# Reading the interface of a minibinder against a spike base protein

Our target is a spike base protein of the RCAP_Rcc01079 family, from Xanthobacteraceae, and may be just one domain of it.

Target sequence: MDPYVSEADTSAHLGRKARNVTPSGADVDLDPIPKTVLCTTDGTLAYVPVDNADGEVVSLVVSAGYVALHRPRRIKSTTTCIVWTVE

Starting design, a 90-residue minibinder: MSAHERRRRIKRLFRRHRDELLAMLREAERRGDVEALGWAATLRSVAAGRPDYDSPEYVANFGAKLLRKLEANGFASDALEELRRILEAN

Computed backbone of the complex, before any changes:
Amino acid sequence: MDPYVSEADTSAHLGRKARNVTPSGADVDLDPIPKTVLCTTDGTLAYVPVDNADGEVVSLVVSAGYVALHRPRRIKSTTTCIVWTVE
Amino acid sequence: MSAHERRRRIKRLFRRHRDELLAMLREAERRGDVEALGWAATLRSVAAGRPDYDSPEYVANFGAKLLRKLEANGFASDALEELRRILEAN
């Protein structure tokens, strides 16, 4: 029983769904665009925020537990951490 | 060569040459490759056989990307030549 099923769901709310979007060999375009992503391992996270151009990549060295501060539309293939969406 | 055999050879290479490969990534970071220490963390995970990193597809793709990154940073070694041979084997 989800007591919040009828509430508005904005990017400020906790996610309702997660998908593993870890790249294997190519960039991963995210559709739907998630609220954010969670990294569950250490590594490199590289992504394109929803309003950035394709070449405007945010690239970070991250620890497990990191949550991106932007809504990413693409996870770049240079990402090496394990990545789950927060939707 | 099967995908499973390729994974096994890459993981063994990473364990055998772990310190040398990590030293290359640390030097790449010192030279300005801002991603290199994140890749070093992933190299440790693949070498250790962590389940999240153990699929044949992930290991081969990471191996190929690691080879390209280290060569782009100007490194050459017997370990990298061996990695290339494993990745190019039919």

Every structure and outcome here is computed, and none has been tested at the bench.

The binder sits on a patch rich in threonine and serine. From helix 2, Glu35 hydrogen-bonds to the target's Thr44, Ser59 and Thr78, while Trp39 lies against Thr78 and Thr80, and Thr42 bonds to Thr80. In the following loop, Asp52 and Tyr53 meet the target around Thr41 and Ile82. From helix 3, Tyr58 and Phe62 meet target Thr80, Glu57 and Asn61 reach Ser24, and Lys65 bonds to the backbone of Ser77.

All swaps are in the binder. Each mutant is built from, and compared with, the working design, meaning the best so far.

## Helix 2 and its neighbours

Q: Is Glu35Ile/Leu37Met/Thr42Tyr/Glu57Ala predicted to be good or bad for binding?

A: Very bad, and no reliable pose emerges. The swaps remove side chains that hydrogen-bond to the target's Ser59, Thr78, Thr80 and Ser24. That loss may be responsible, but we cannot blame any one swap.

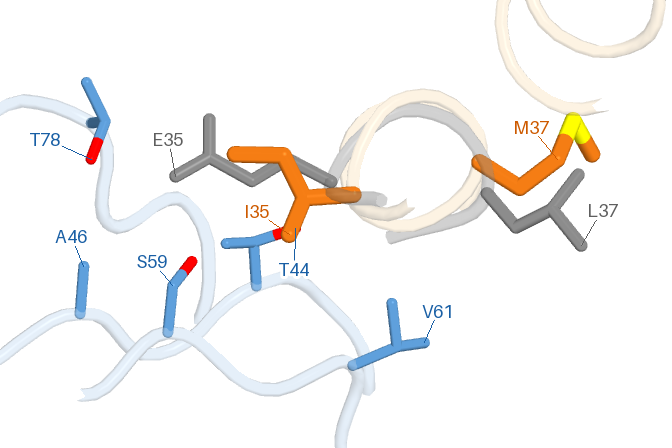
Glu35Ile/Leu37Met overlaid on the earlier pose near target Thr44, Ser59 and Val61, with old side chains gray, new ones orange and target residues blue. Here and below, any dashes link polar atoms that lie close in one sampled model; the description keeps to bonds found in a majority of the models.

Q: Can Tyr58Arg be regarded as beneficial for predicted binding?

A: No, it is inconsequential. Tyrosine bonds to the backbone of target Thr80, whereas arginine only grazes Asn20 and Ile82. The bonds from binder Tyr53 to target Asp42 and binder Glu57 to target Ser24 also go, so these links appear dispensable. We keep tyrosine.

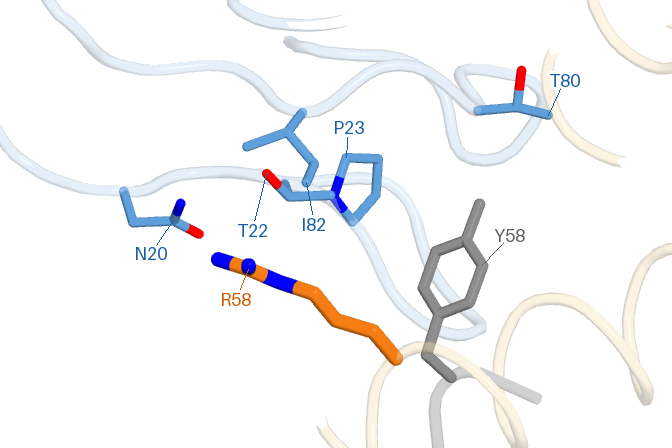
Tyr58Arg beside target Asn20, Thr80 and Ile82.

Q: What is your verdict on Glu35Tyr/Leu37Phe/Asp52Ser/Tyr53Leu: a help, a hindrance, or neither?

A: A major hindrance to predicted binding, leaving no trustworthy placement. Bulky rings arrive by the target's Ser59 and Val61, while the loop loses a hydrogen-bonding tyrosine. Either change could matter.

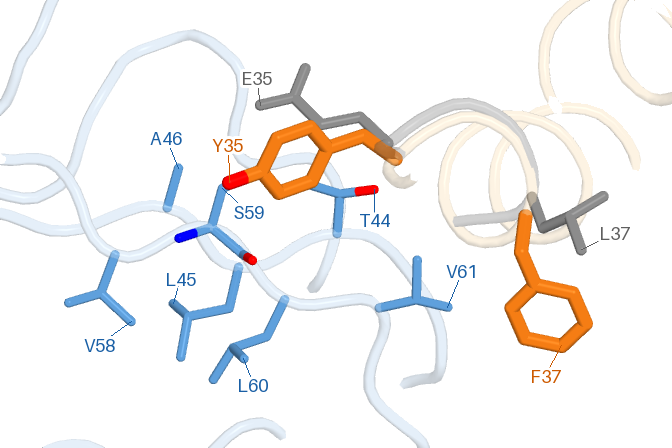
Glu35Tyr/Leu37Phe overlaid on the earlier pose near target Thr44, Ser59 and Val61.

Q: Which bin does Glu35Arg go in: stronger binder, weaker binder, or no change?

A: A much weaker predicted binder, with no dependable pose, this time from a lone swap. Glutamate's carboxylate can accept hydrogen bonds from the hydroxyls of target Ser59 and Thr78. Arginine, longer and positively charged, is a donor and presumably cannot fill that role.

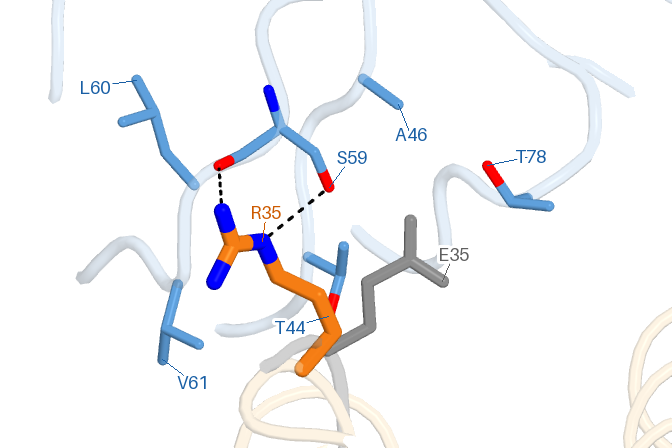
Glu35Arg among target Thr44, Ser59 and Thr78.

Q: What happens to predicted binding with Glu35Thr?

A: It goes down. Threonine keeps the backbone bond to target Thr44 but loses Ser59 and Thr78, probably because it is too short. Binder Trp39 and Tyr53 also lose bonds, despite new contacts from Tyr58 and Lys65. The starting sequence remains our working design.

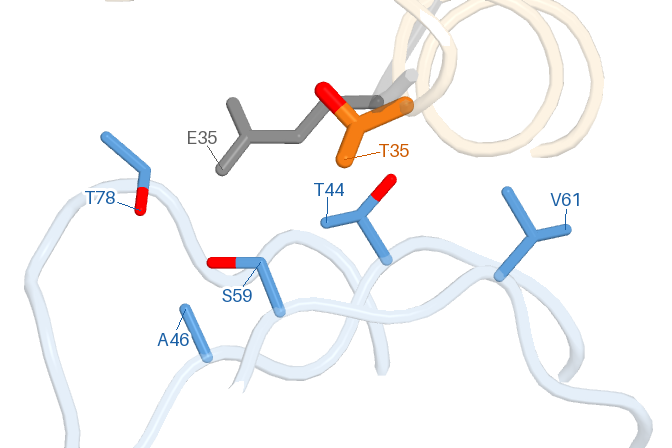
Glu35Thr near target Thr44, Ser59 and Thr78.

Q: Would Trp39Phe improve on the working design?

A: Yes, a predicted improvement, and we carry it forward. Phenylalanine gives up tryptophan's bond to the backbone of target Thr78 but still covers Thr78 and Thr80, and adds packing and a backbone bond with Thr44. Binder Lys65 gains bonds to the target backbone at Pro23 and Thr79, although the binder's loop loses contacts. The smaller ring may seat better among the threonines.

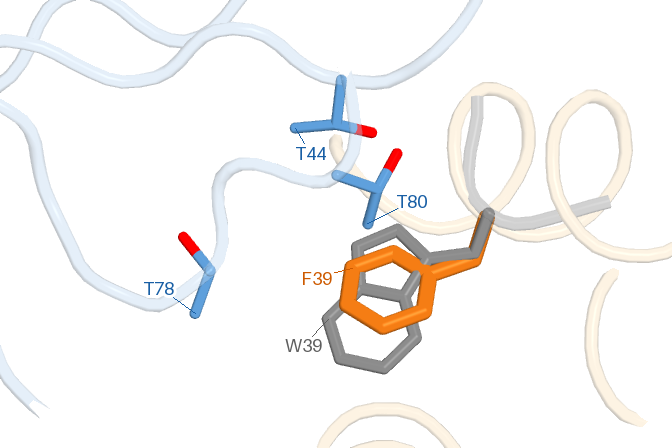
Trp39Phe against target Thr44, Thr78 and Thr80.

Q: Good or bad for binding: Leu37Arg/Phe39Tyr/Ala41Ser/Asp52Glu?

A: Good, in the prediction, and all four enter the working design. Tyr39 keeps the ring against the same threonines, trading the backbone bond with target Thr44 for a bond to the Thr78 backbone. Arg37 and Ser41 only brush the target, and Glu52 touches target Thr41 as aspartate does. The new hydroxyl at 39 is a tempting explanation, but this mutant cannot isolate it.

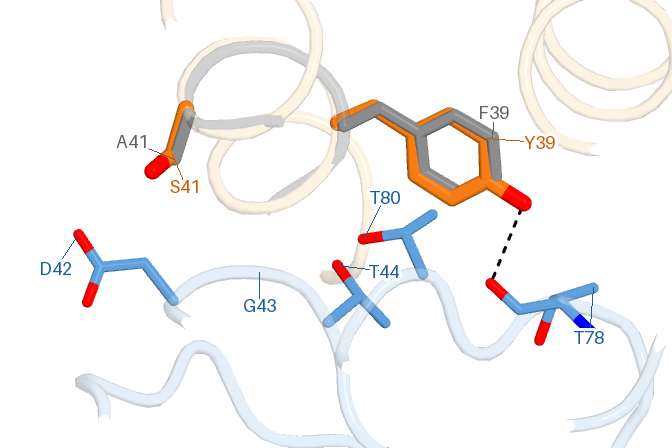
Phe39Tyr/Ala41Ser near target Asp42, Thr44, Thr78 and Thr80.

## The loop and the flanking helices

Q: Does Glu52Met count as beneficial?

A: No, its predicted effect is negligible. Methionine keeps the contact with target Thr41 and adds Thr40, but extra touching need not mean better binding. Glutamate stays.

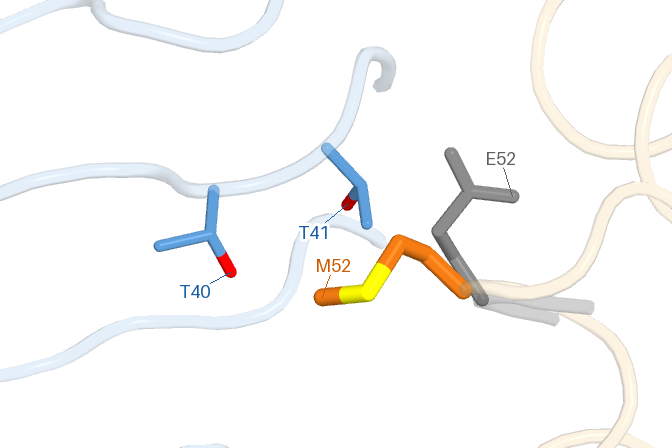
Glu52Met beside target Thr40 and Thr41.

Q: Help, hindrance or neither: Glu35Lys/Tyr39Arg/Tyr58Ala/Phe62Ala?

A: A severe hindrance to predicted binding, and the pose becomes uncertain. The charge at 35 is reversed, and the aromatic rings around target Thr80 disappear. Given Glu35Arg, the lysine alone might suffice, so we learn little about the rings.

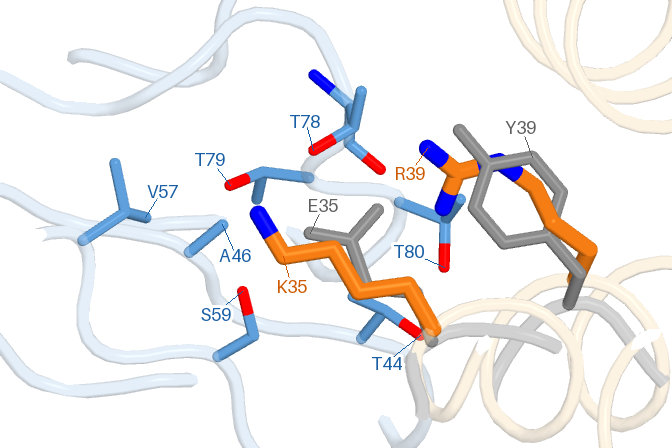
Glu35Lys/Tyr39Arg overlaid on the earlier pose near target Ser59, Thr78 and Thr80.

Q: Where would you sort Tyr53Met: stronger, weaker, or unchanged?

A: A stronger predicted binder, and our new working design. Methionine still rests on target Thr41, without tyrosine's bond to the Asp42 backbone. Binder Arg50 now reaches target Thr40 and Thr41, and Lys65 adds a bond to the Ser24 backbone. A flexible side chain perhaps lets the loop settle more comfortably.

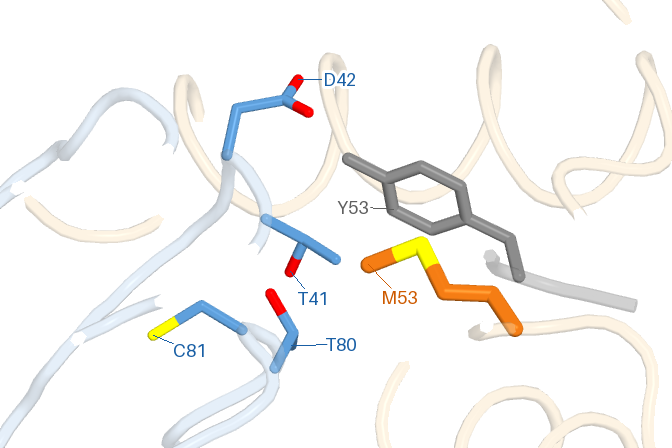
Tyr53Met beside target Thr41 and Asp42.

Q: What does Arg50Asp do to predicted binding?

A: It stays about where it is. Arginine bonds to the backbone of target Thr40 and leans on Thr41, while aspartate makes no lasting contact. So Arg50's contacts probably do not explain the previous gain, although we retain it.

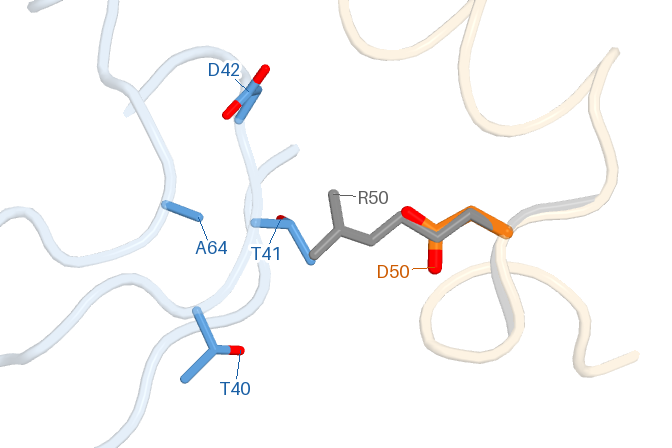
Arg50Asp near target Thr40, Thr41 and Asp42.

Q: Would trading the working design for Glu35Asp/Arg37Glu/Arg50Tyr/Lys65Arg be an improvement?

A: No, a large predicted setback, without a credible pose. Aspartate keeps the charge at 35 but shortens its reach, and arginine may not fit where Lys65 bonds to the target backbone at Pro23, Ser24, Ser77 and Thr79. Arg37's contact with target Val61 is also at stake, and we cannot separate these causes.

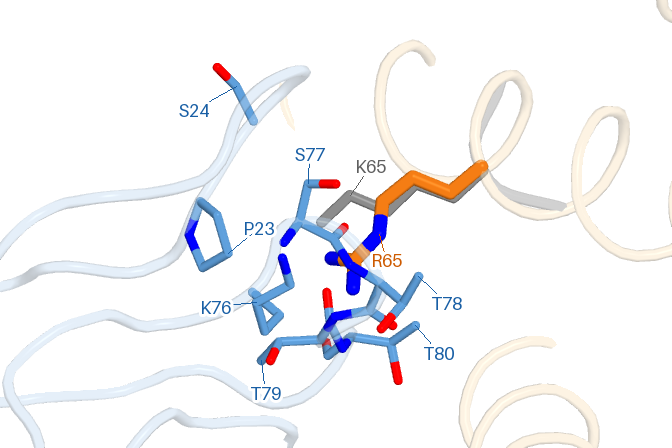
Lys65Arg overlaid on the earlier pose near target Pro23, Ser24, Ser77 and Thr79.

Q: Is Glu52Asp expected to be good or bad for binding?

A: Neither. Glutamate now merely skims target Thr41 and Ile82. Aspartate settles against Ile82 while binder Tyr58 loses its contact there, possibly an even exchange. We leave the working design alone.

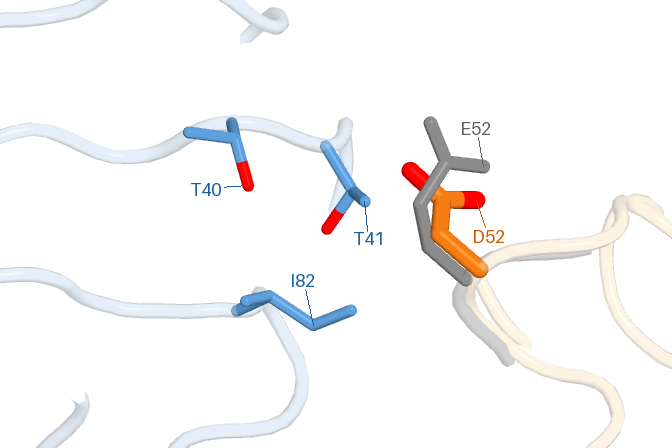
Glu52Asp near target Thr41 and Ile82.

Q: Can we call Glu35Leu/Tyr39Asn/Arg50Met/Glu52Asp beneficial?

A: No, it is predicted to be highly detrimental, with no convincing placement. Leucine's side chain cannot hydrogen-bond to target Ser59 or Thr78, and asparagine has no ring to cover the threonines. These are the likelier culprits, since single swaps at 50 and 52 are tolerated.

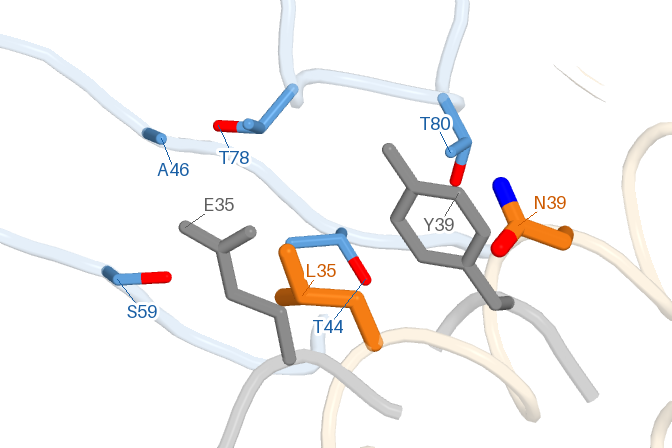
Glu35Leu/Tyr39Asn near target Thr44, Ser59, Thr78 and Thr80.

## Near the target's Thr40 to Asp42 loop

Q: And your verdict on Ser45Asp?

A: A serious hindrance to predicted binding, with no pose we can trust. Ser45, in helix 2, has no steady target contact, so lost contacts cannot explain this. The new carboxylate may be repelled by the target's nearby Asp42, or may crowd the interface.

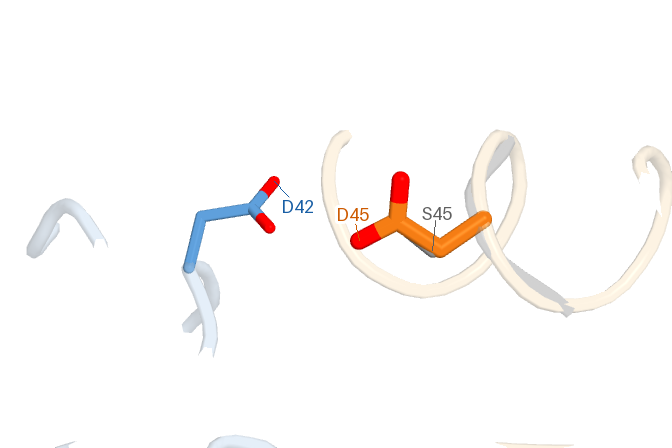
Ser45Asp overlaid on the earlier pose near target Asp42.

Q: With Met53 now in place, which bin takes Glu52Met: stronger, weaker, or no change?

A: No change in predicted binding. Methionine lightly touches target Thr40 and Ile82, while binder Arg50 loses its contacts and Lys65 its bond to target Ser24. Position 52 again looks permissive, and glutamate stays.

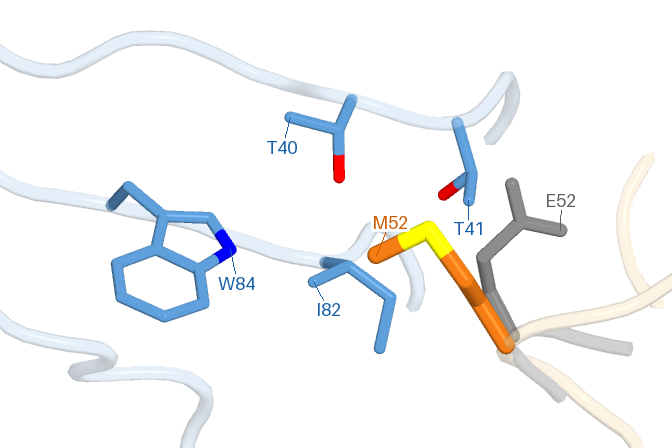
Glu52Met near target Thr40, Thr41 and Ile82.

## The whole interface

The best design overall carries Leu37Arg/Trp39Tyr/Ala41Ser/Asp52Glu/Tyr53Met. It is predicted to bind far better than the start, with a confidently modelled interface.

Final sequence: MSAHERRRRIKRLFRRHRDELLAMLREAERRGDVEARGYASTLRSVAAGRPEMDSPEYVANFGAKLLRKLEANGFASDALEELRRILEAN

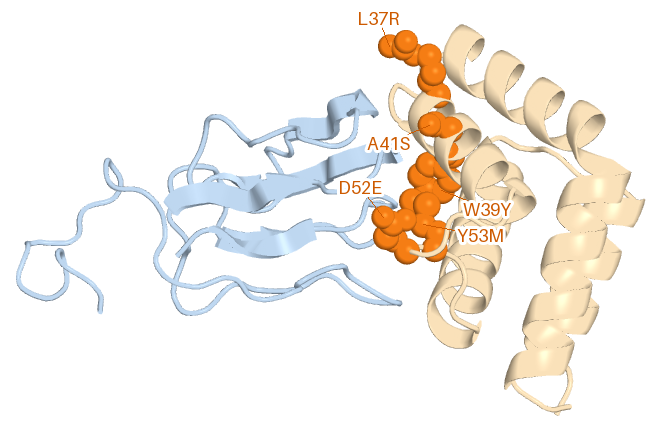
The final complex, with the target pale blue, the binder pale orange and side chains that differ from the start as orange spheres.

What does this target want? The predictions favor glutamate at binder position 35, with the reach to accept hydrogen bonds from target Ser59 and Thr78. Every mutant replacing it fares worse, although only arginine and threonine are tested alone. At 39 they favor a single aromatic ring over target Thr44, Thr78 and Thr80, and at 53 methionine rather than tyrosine against target Thr41.

Binder Thr42 and Phe62 hold target Thr80, and Lys65 bonds to exposed target backbone. These look worth keeping, although none is changed in isolation. Binder positions 50, 52 and 58 tolerate the single swaps tried, so extra contacts there seem to offer little. Above all, the predictions argue against replacing Glu35 or putting aspartate at binder position 45, where the small, neutral serine is favored even without a steady contact.